# Minibinder replacements against a SKP1-like protein

An arginine stands out in this site on a SKP1-like protein from Euphyllophyta, offering a positive charge and a long aliphatic stem amid proline, isoleucine and aromatic side chains. The binder is a helical miniprotein of 72 residues. All structures and binding effects here are computed rather than measured, and they may be mistaken.

Target sequence: MASSSSSSSSSSSSSSSTSKKIVLKSSEGETFEVDELVAMESQTIKNMIEDLGDSNGVVPLPNVTSTILTKIIEYCKKHVVENPNSDNKTKDELNQWDKDFVNVDQKTLYDLILAANYMDIKGLLDLTCQCVADMIKGKNPDEIRALLNIKYDFTPEEEEEIRKENRWEFE

Starting binder: QLADHYEAFFYIADAFYELQKSDDDEEAEKLYERLEDKVDYAFGNGLINAEEKTLLKILMRIFKLLLKERNQ

Predicted structure:
């Protein structure tokens, strides 16, 4: 009778995944897990991560709804991939993608502007602000106020008084 | 008589219109500075809240984009 015991030493190089995730929390409390590189397209999130250190993983965004945050994450994912790859052909594709991305209703566009400003995502802020700039071109003051949803109840006489008080220095 | 709260919002649309008509960059920069002063004054005196200040600052950024484009 021979008994042999074979010891199996599992050299556990436990492969720790080095892909770091950041958890974002919307104004409604919904959580979104994103790659750190994607999240760092936002300078606001980058600053929060640096302030938090290693102690947690939840970055609250109390001014950004889940719907808008989903769109912001989509933008950031698209632009992170472009940054590591400076392929000139993909620049035209990215420009077209950006045009399609901001082809949204005005409420969504304004919500995106506010979120991009809060999150300090310069590319998105410039893209969305340019969209509004293009809408303003060729419009008179009343059309611009309507576009921007500016509400007021001034009489024509009050409007003229405001214009007199704010006249251009050269006029 | 006039609501100071709405004055900056009312005027900025006129400023966009005047910018599109003017080809004088120094005049446009002075208007931008005047708008900035009006916004800062209104916020500092509680006439607008932080959200309204943010909206006006974004509109002023759009003003700068339009100014840069006409110089292309």
């Amino acid at each position: 009778m021979a008994s042999s015991s074979s010891s199996s030493s599992s050299s556990s190089s436990s492969s720790s995944s080095t892909s770091k995730k950041i958890v974002l929390k919307s104004s409604e409390g919904e959580t979104f897990e994103v790659d750190e590189l994607v999240a760092m397209e936002s300078q606001t999130i980058k600053n929060m991560i640096e302030d938090l250190g290693d102690s947690n993983g939840v970055v609250p965004l109390p001014n950004v709804t889940s719907t808008i945050l989903t769109k912001i994450i989509e933008y950031c994912k698209k632009h992170v991939v472009e940054n590591p790859n400076s392929d000139n052909k993909t620049k035209d594709e990215l420009n077209q993608w950006d045009k399609d991305f901001v082809n949204v209703d005005q409420k969504t566009l304004y919500d995106l502007i506010l979120a991009a400003n809060y999150m300090d995502i310069k590319g998105l802020l410039d893209l969305t602000c340019q969209c509004v700039a293009d809408m303003i071109k060729g419009k008179n003051p009343d059309e611009i106020r309507a576009l921007l949803n500016i509400k007021y109840d001034f009489t024509p006489e009050e409007e003229e008084e405001i214009r007199k008080e704010n006249r251009w220095e050269f006029e | 008589q006039l609501a100071d709260h709405y004055e900056a919002f009312f005027y900025i649309a006129d400023a966009f219109y005047e910018l599109q008509k003017s080809d004088d960059d120094e005049e446009a920069e002075k208007l931008y500075e005047r708008l900035e002063d009006k916004v800062d004054y209104a916020f500092g005196n509680g006439l607008i809240n932080a959200e309204e200040k943010t909206l006006l600052k974004i509109l002023m950024r759009i003003f700068k984009l339009l100014l840069k484009e006409r110089n292309q």

Residues numbered above 100 belong to the target, and all others named here to the binder. Binder helix 1 lies across that arginine, Arg145, while helix 3 covers the target helices from Ile113 to Ala133. Each mutant is made from, and compared with, the best design so far, called the parent.

Mutant 1. Y6N and Q20L fall in helix 1, and E69Y in helix 3. In the parent, Tyr6 grazes Phe154, Gln20 hydrogen-bonds to the Gly138 backbone, and Glu69 bonds to Gln130 and pairs with Lys137. The sequence containing these replacements is predicted to bind much more loosely. Asn6, Leu20 and Tyr69 rest against Phe154, Ile136 and Gln130 respectively. Trading polar bonds for packing around Lys137 may be part of the cost.

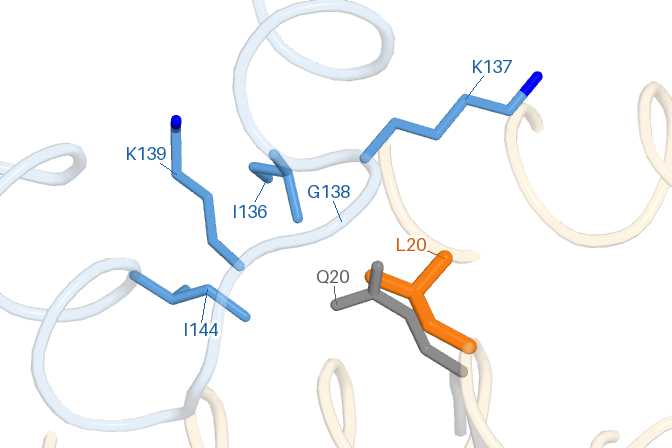
Q20L, with the old side chain gray and the new one orange, near target Ile136, Lys137 and Gly138 in blue. Dashes in these pictures mark polar contacts in a single prediction; the text follows the consensus of the predictions, so the two can differ.

Mutant 2. Y17W, L65I and E69D alter a ring lying on Asn140 and Pro141, a leucine on Cys129, and the glutamate paired with Lys137. In the prediction, this mutant performs better than the parent, and it takes over that role. Trp17 and Asp69 keep the old partners, while Ile65 also reaches Gln130 and Ala133. Broader packing with the salt bridge intact is a plausible reason, though no replacement is tested alone.

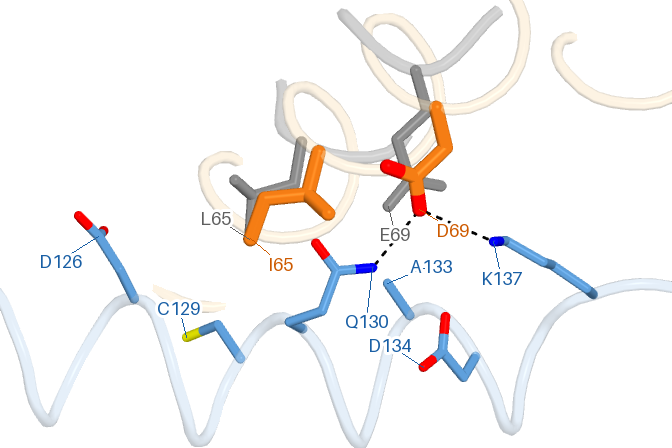
E69D and L65I beside target Cys129, Gln130, Ala133 and Lys137.

Mutant 3. Y6W, F10W and W17L all lie in helix 1. Tyr6 touches Tyr152, Trp17 covers Pro141, and Phe10 sits in a pocket formed by Arg145, Phe154, Glu159, Ile162 and Arg163. The modelled grip on the target loosens sharply. The binder shifts, and although Trp6 and Leu17 find partners, Trp10 only brushes Ile162. An indole may be too bulky for the pocket.

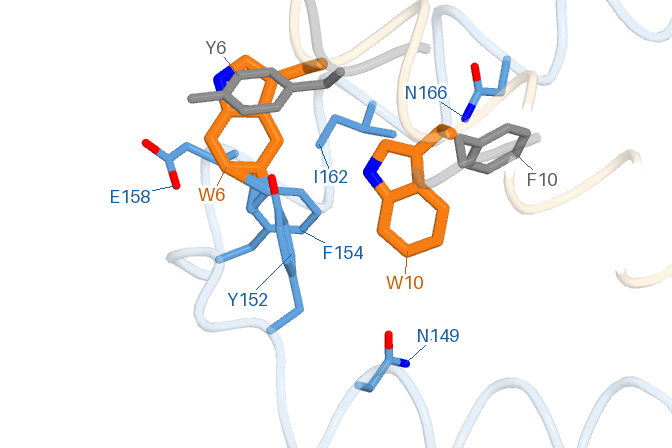
F10W and Y6W near target Tyr152, Phe154 and Ile162, with the old binder laid onto the new pose.

Mutant 4. Y11E, L31F and R61K change one residue in each helix. Tyr11 and Leu31 both touch Trp168, and Arg61 forms a salt bridge with Asp126. Given these replacements, the binder will likely bind much as before, so the parent stays. Glu11 makes little contact, Phe31 keeps Trp168, and Lys61 lies along Leu125 and Cys129 without the bridge. That bridge seems dispensable, unless new contacts elsewhere compensate.

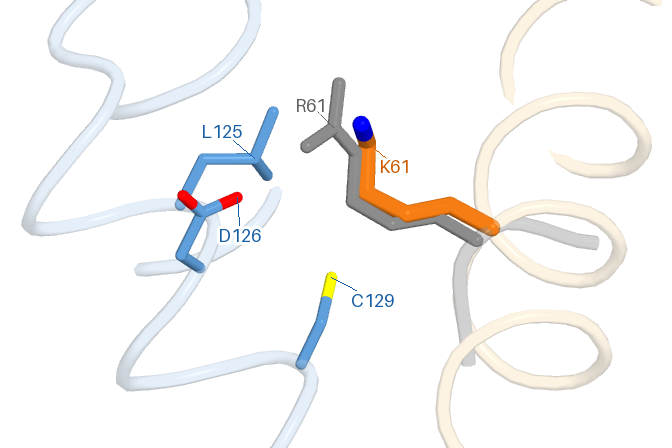
R61K beside target Leu125, Asp126 and Cys129.

Mutant 5. F10Y, Y11F and E27K affect the pocket phenylalanine, a tyrosine on Asn166 and Trp168, and a helix 2 glutamate near Glu169 and Phe170. Carrying them, the binder is improved in predicted binding and becomes the parent. Tyr10 stays in the pocket and hydrogen-bonds to Arg163, which loses its salt bridge to Asp14. Phe11 and Lys27 make no lasting contact. The new hydrogen bond may help, as may removing a negative charge near Glu169.

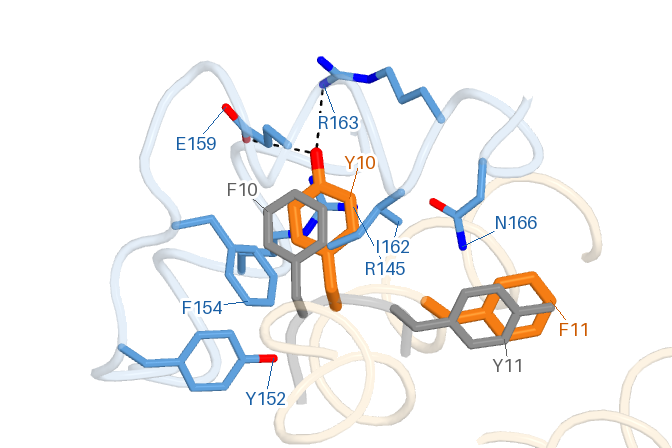
F10Y and Y11F with target Arg145, Phe154, Arg163 and Asn166.

Mutant 6. Y6E, K38M and E51L replace a ring resting on Tyr152 and Phe154 and two residues with no stable target partner. The computed interaction suffers badly. Met38 and Leu51 remain unengaged, but Glu6 pairs with Arg145 in a shifted pose, and Tyr10 leaves Phe154 and Ile162. The new charge may draw helix 1 out of register.

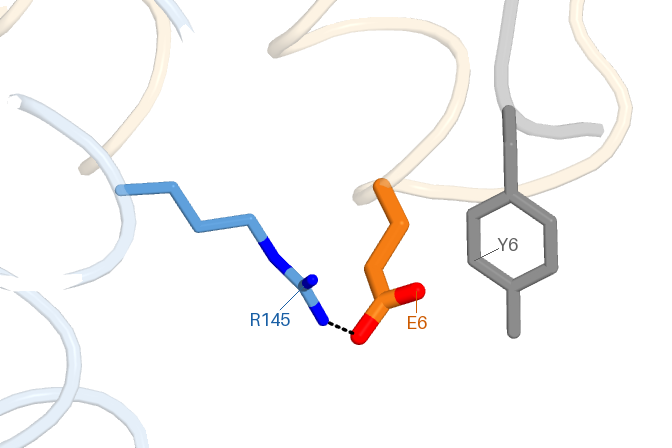
Y6E and target Arg145, with the old binder laid onto the new pose.

Mutant 7. Y6E now comes with I12V and Q20L. Tyr6 lies on the target's aromatic loop, Ile12 is off the interface, and Gln20 bonds to the backbone of Gly138 and Lys139. This sequence is predicted to bind more loosely. Glu6 hardly reaches Phe154, Val12 stays clear, and Leu20 moves to Ile136. Lost ring packing and lost hydrogen bonds could both contribute.

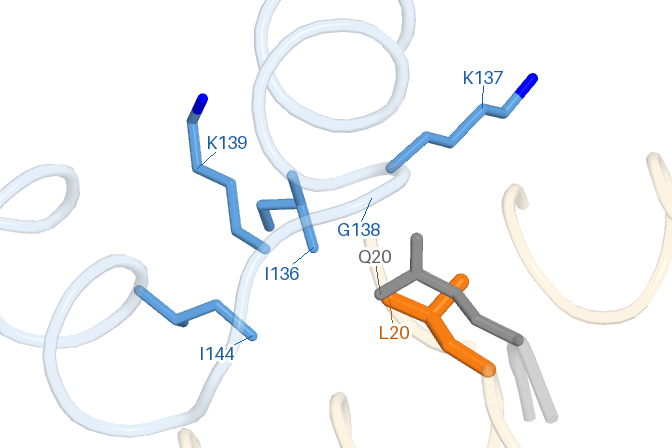
Q20L beside target Ile136, Gly138 and Lys139.

Mutant 8. Y10Q, I58M and I62L change the pocket tyrosine and two helix 3 residues: Ile58, on Ile113 and Asn117, and Ile62, on Cys129, Val132 and Ala133. In the model, this mutant performs far worse than the parent. It finds no reliable placement, so new contacts cannot be described. Disturbing both contact helices together may leave too little to anchor it.

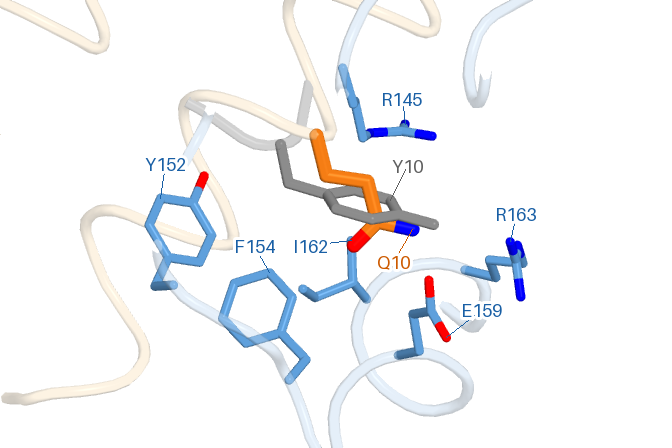
Y10Q near target Arg145, Phe154 and Arg163, with the mutant laid onto the parent's pose.

Mutant 9. D14E, F16Y and I62L are chemically modest replacements. Asp14 pairs with Arg145, Phe16 lies against Ile136 and Ile144, and Ile62 against Val132 and its neighbours. The predicted grip loosens greatly, and the binder's position is uncertain. A hydroxyl among isoleucines could be costly, and I62L is common to both mutants that fail to settle, but there are no contacts to decide the matter.

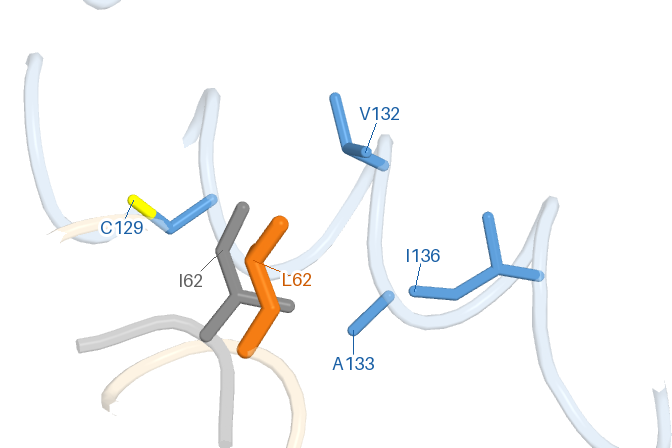
I62L with target Cys129, Val132, Ala133 and Ile136.

Mutant 10. A3G, Y10N and F16N replace an alanine grazing Ile162, the pocket ring, and the ring on Ile136 and Ile144. With these changes, the binder will likely bind far worse. Gly3 still grazes Ile162, but the pose moves, Asn10 holds only Arg145, and Asn16 has no lasting partner. Small amides probably cannot cover the nonpolar surface that the rings occupy.

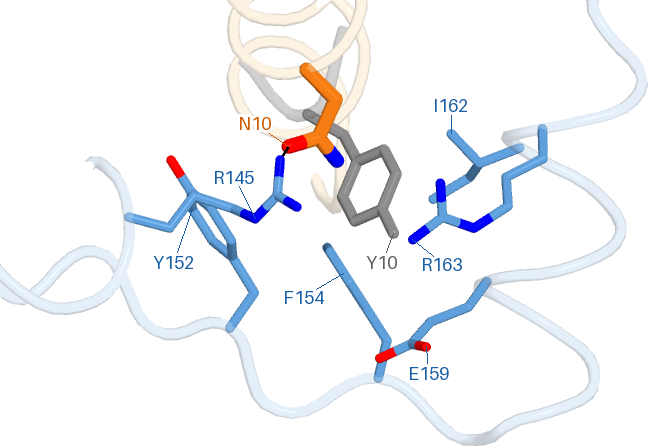
Y10N among target Arg145, Phe154, Ile162 and Arg163.

Mutant 11. D14E, L59I and I62Y alter the aspartate paired with Arg145, a helix 3 leucine on Leu148, and the isoleucine on Cys129, Val132 and Ala133. Carrying them, the binder is severely impaired in predicted binding. Glu14 lacks the salt bridge, Ile59 moves to Val132, and Tyr62 lies on Asp126 and Cys129. The large ring may displace helix 3, which gains contacts with Tyr110 and Leu114.

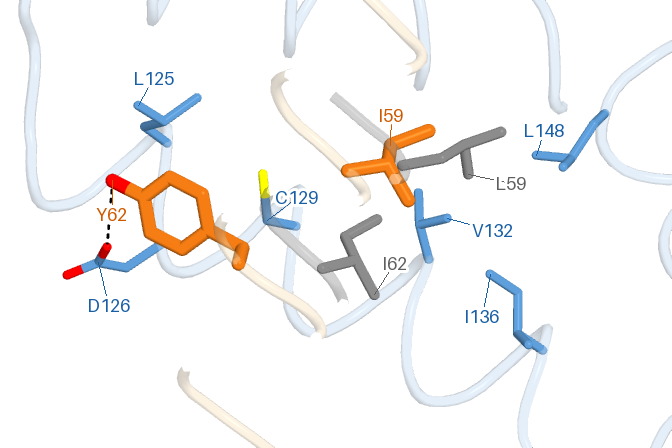
I62Y and L59I near target Asp126, Cys129, Val132 and Leu148, with the old binder laid onto the new pose.

Mutant 12. Y10F, A13G and R61H affect the tyrosine bonded to Arg163, an alanine nestled against Pro141, Ile144 and Arg145, and the arginine paired with Asp126. The modelled interaction suffers. Phe10 fills the pocket without the Arg163 hydrogen bond, Gly13 scarcely reaches its neighbours, and His61 hydrogen-bonds to Asp126. The missing hydroxyl and methyl may both matter, and glycine also tends to destabilize helices.

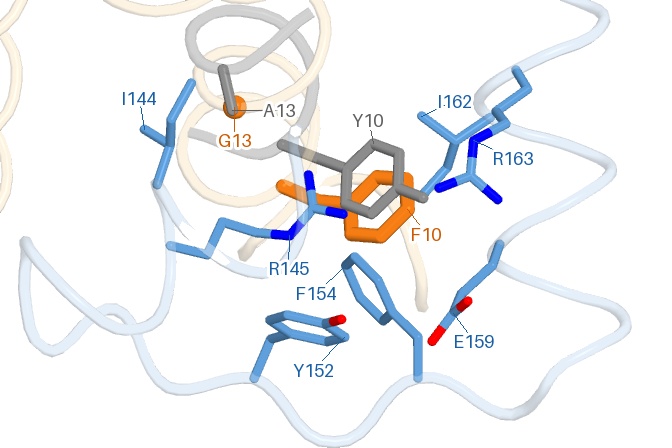
Y10F and A13G with target Ile144, Arg145 and Arg163.

Mutant 13. F9W, Y10F and F16A change helix 1 rings that contact Ile150, the pocket, and Ile136 with Ile144, respectively. The resulting sequence is expected to bind much more loosely. Trp9 keeps Ile150 and Phe10 stays seated, but Ala16 only skims Ile144. Since earlier parents accommodate Phe10, lost packing at position 16 is the likeliest main cause.

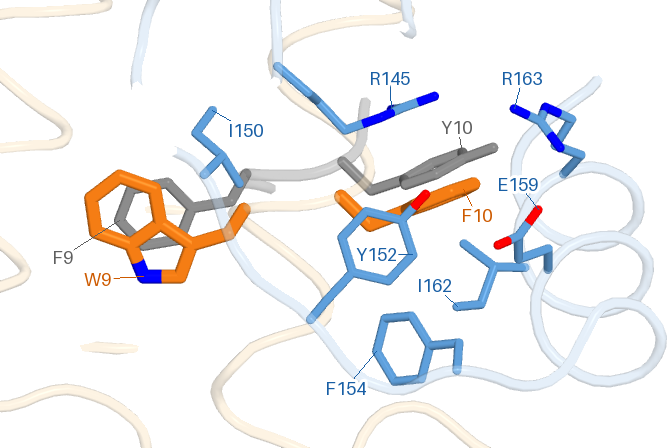
Y10F and F9W beside target Arg145, Ile150, Tyr152 and Phe154.

Mutant 14. L2N, Y6W and I58N replace an unengaged leucine, the ring on Tyr152 and Phe154, and the isoleucine on Ile113 and Asn117. This mutant is computed to perform far worse than the parent. Asn2 stays free, Trp6 merely brushes Ile150 and Lys151, and Asn58 retains only Ile113. Thinner packing on both helices probably accounts for the drop.

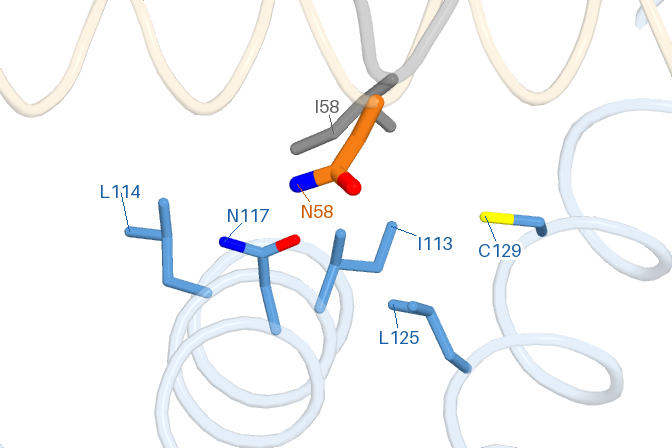
I58N near target Ile113, Leu114 and Asn117.

Mutant 15. A3M, D14M and L66V alter the alanine near Ile162, the partner of Arg145, and a helix 3 leucine on Ala133, Ile136 and Lys137. The predicted grip loosens markedly. Met3 has no stable contact, and Val66 keeps the leucine's partners. Met14 touches Pro141 and Phe170 but cannot form a salt bridge, and Tyr10 also loses Arg145. Weaker engagement of that arginine may contribute.

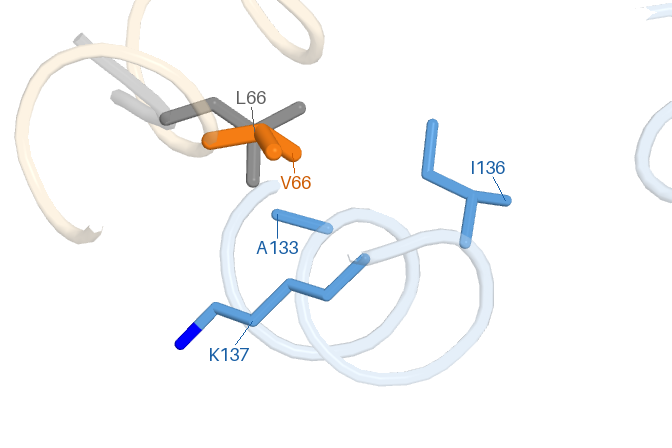
L66V against target Ala133, Ile136 and Lys137.

Mutant 16. A13L, D14V and Q20D change the alanine against Pro141, Ile144 and Arg145, the adjacent salt-bridging aspartate, and the glutamine bonded to the loop backbone. Given these, the binder will likely bind about as well as the parent, which is retained. Leu13 keeps the alanine's partners, Val14 touches Phe170, and Asp20 grazes Gly138, while Tyr10 loses Arg145 and Phe154. The contacts do not explain this tolerance, though the larger Leu13 might offset the losses.

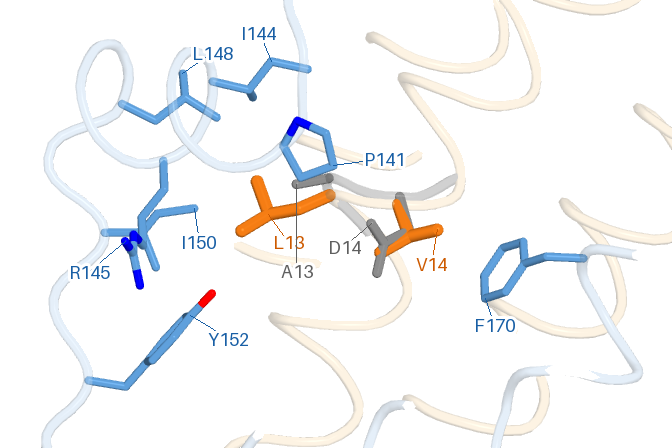
A13L and D14V with target Pro141, Ile144, Arg145 and Phe170.

Mutant 17. Y10K, L55K and L59E put charges in place of the pocket ring, a leucine grazing Leu114, and the leucine on Leu148. Carrying them, the binder is impaired in modelled binding. In a changed pose, Lys10 lies on Asn166, Lys55 meets Tyr152, and Glu59 bonds to Tyr110. Lysine probably suits a pocket flanked by two arginines poorly.

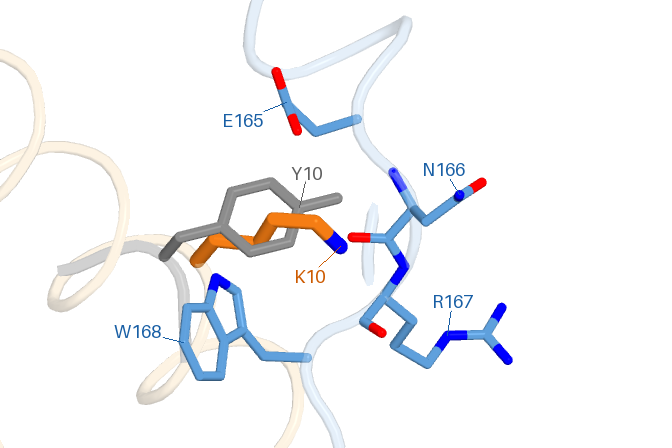
Y10K near target Glu165, Asn166 and Trp168, with the old binder laid onto the new pose.

Mutant 18. Y10L, I58A and D69Q replace the pocket ring, the isoleucine on Ile113 and Asn117, and the aspartate paired with Lys137. The predicted interaction suffers heavily. Leu10 misses Glu159 and Arg163, Ala58 makes only glancing contact, and Gln69 hydrogen-bonds to Gln130 and Lys137 without a charge pair. Underfilled surfaces and the lost salt bridge may share the blame.

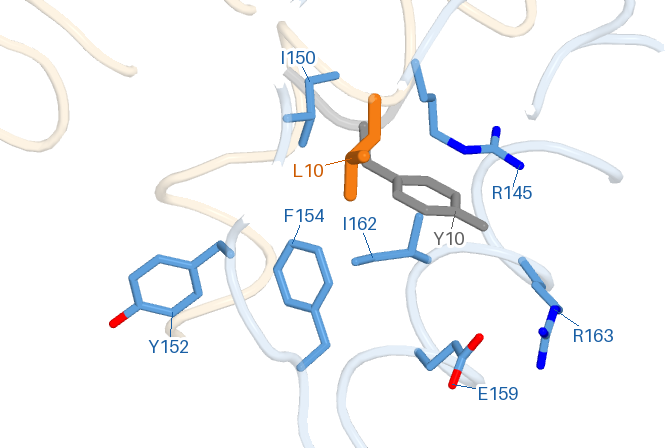
Y10L among target Arg145, Phe154, Glu159, Ile162 and Arg163.

The best design overall is mutant 5, which carries Y17W, L65I and E69D from mutant 2 together with F10Y, Y11F and E27K. It is predicted to bind better than the starting binder, and its interface is modelled with confidence.

Final binder: QLADHYEAFYFIADAFWELQKSDDDEKAEKLYERLEDKVDYAFGNGLINAEEKTLLKILMRIFKILLKDRNQ

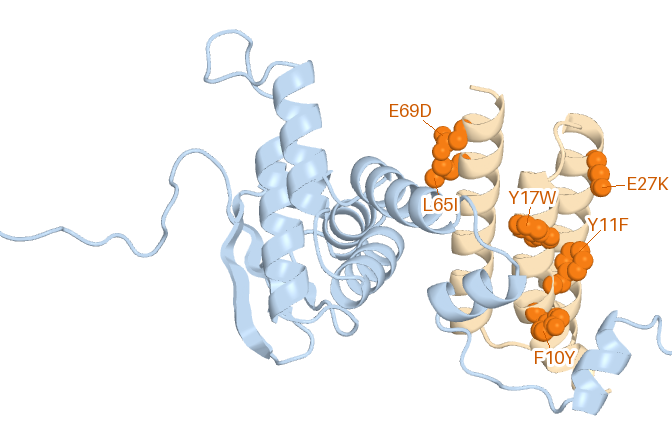
The whole final complex, with the target pale blue, the binder pale orange, and side chains that differ from the start as orange spheres.

On helix 1, the predictions favor a row of aromatic side chains. Position 10 suits a six-membered ring between target Arg145 and Arg163, with tyrosine apparently preferred. Around it, the best design has Tyr6 on Tyr152 and Phe154, Phe9 on Ile150, Phe16 on Ile136 and Ile144, and Trp17 on Pro141. Position 13 appears to need a nonpolar side chain. Asp14 and Gln20 supply polar bonds, although both can be replaced without evident cost when Leu13 is present.

On helix 3, the predictions favor branched aliphatic residues, with isoleucine at 58, 62 and 65 and leucine at 59 and 66, followed by an acid at 69 facing target Lys137. They disfavor designs with tryptophan or a nonaromatic residue at 10, asparagine, glutamate or tryptophan at 6, glycine at 13, small or polar residues at 16 or 58, and leucine or tyrosine at 62. Each of these preferences is inferred from replacements made in groups.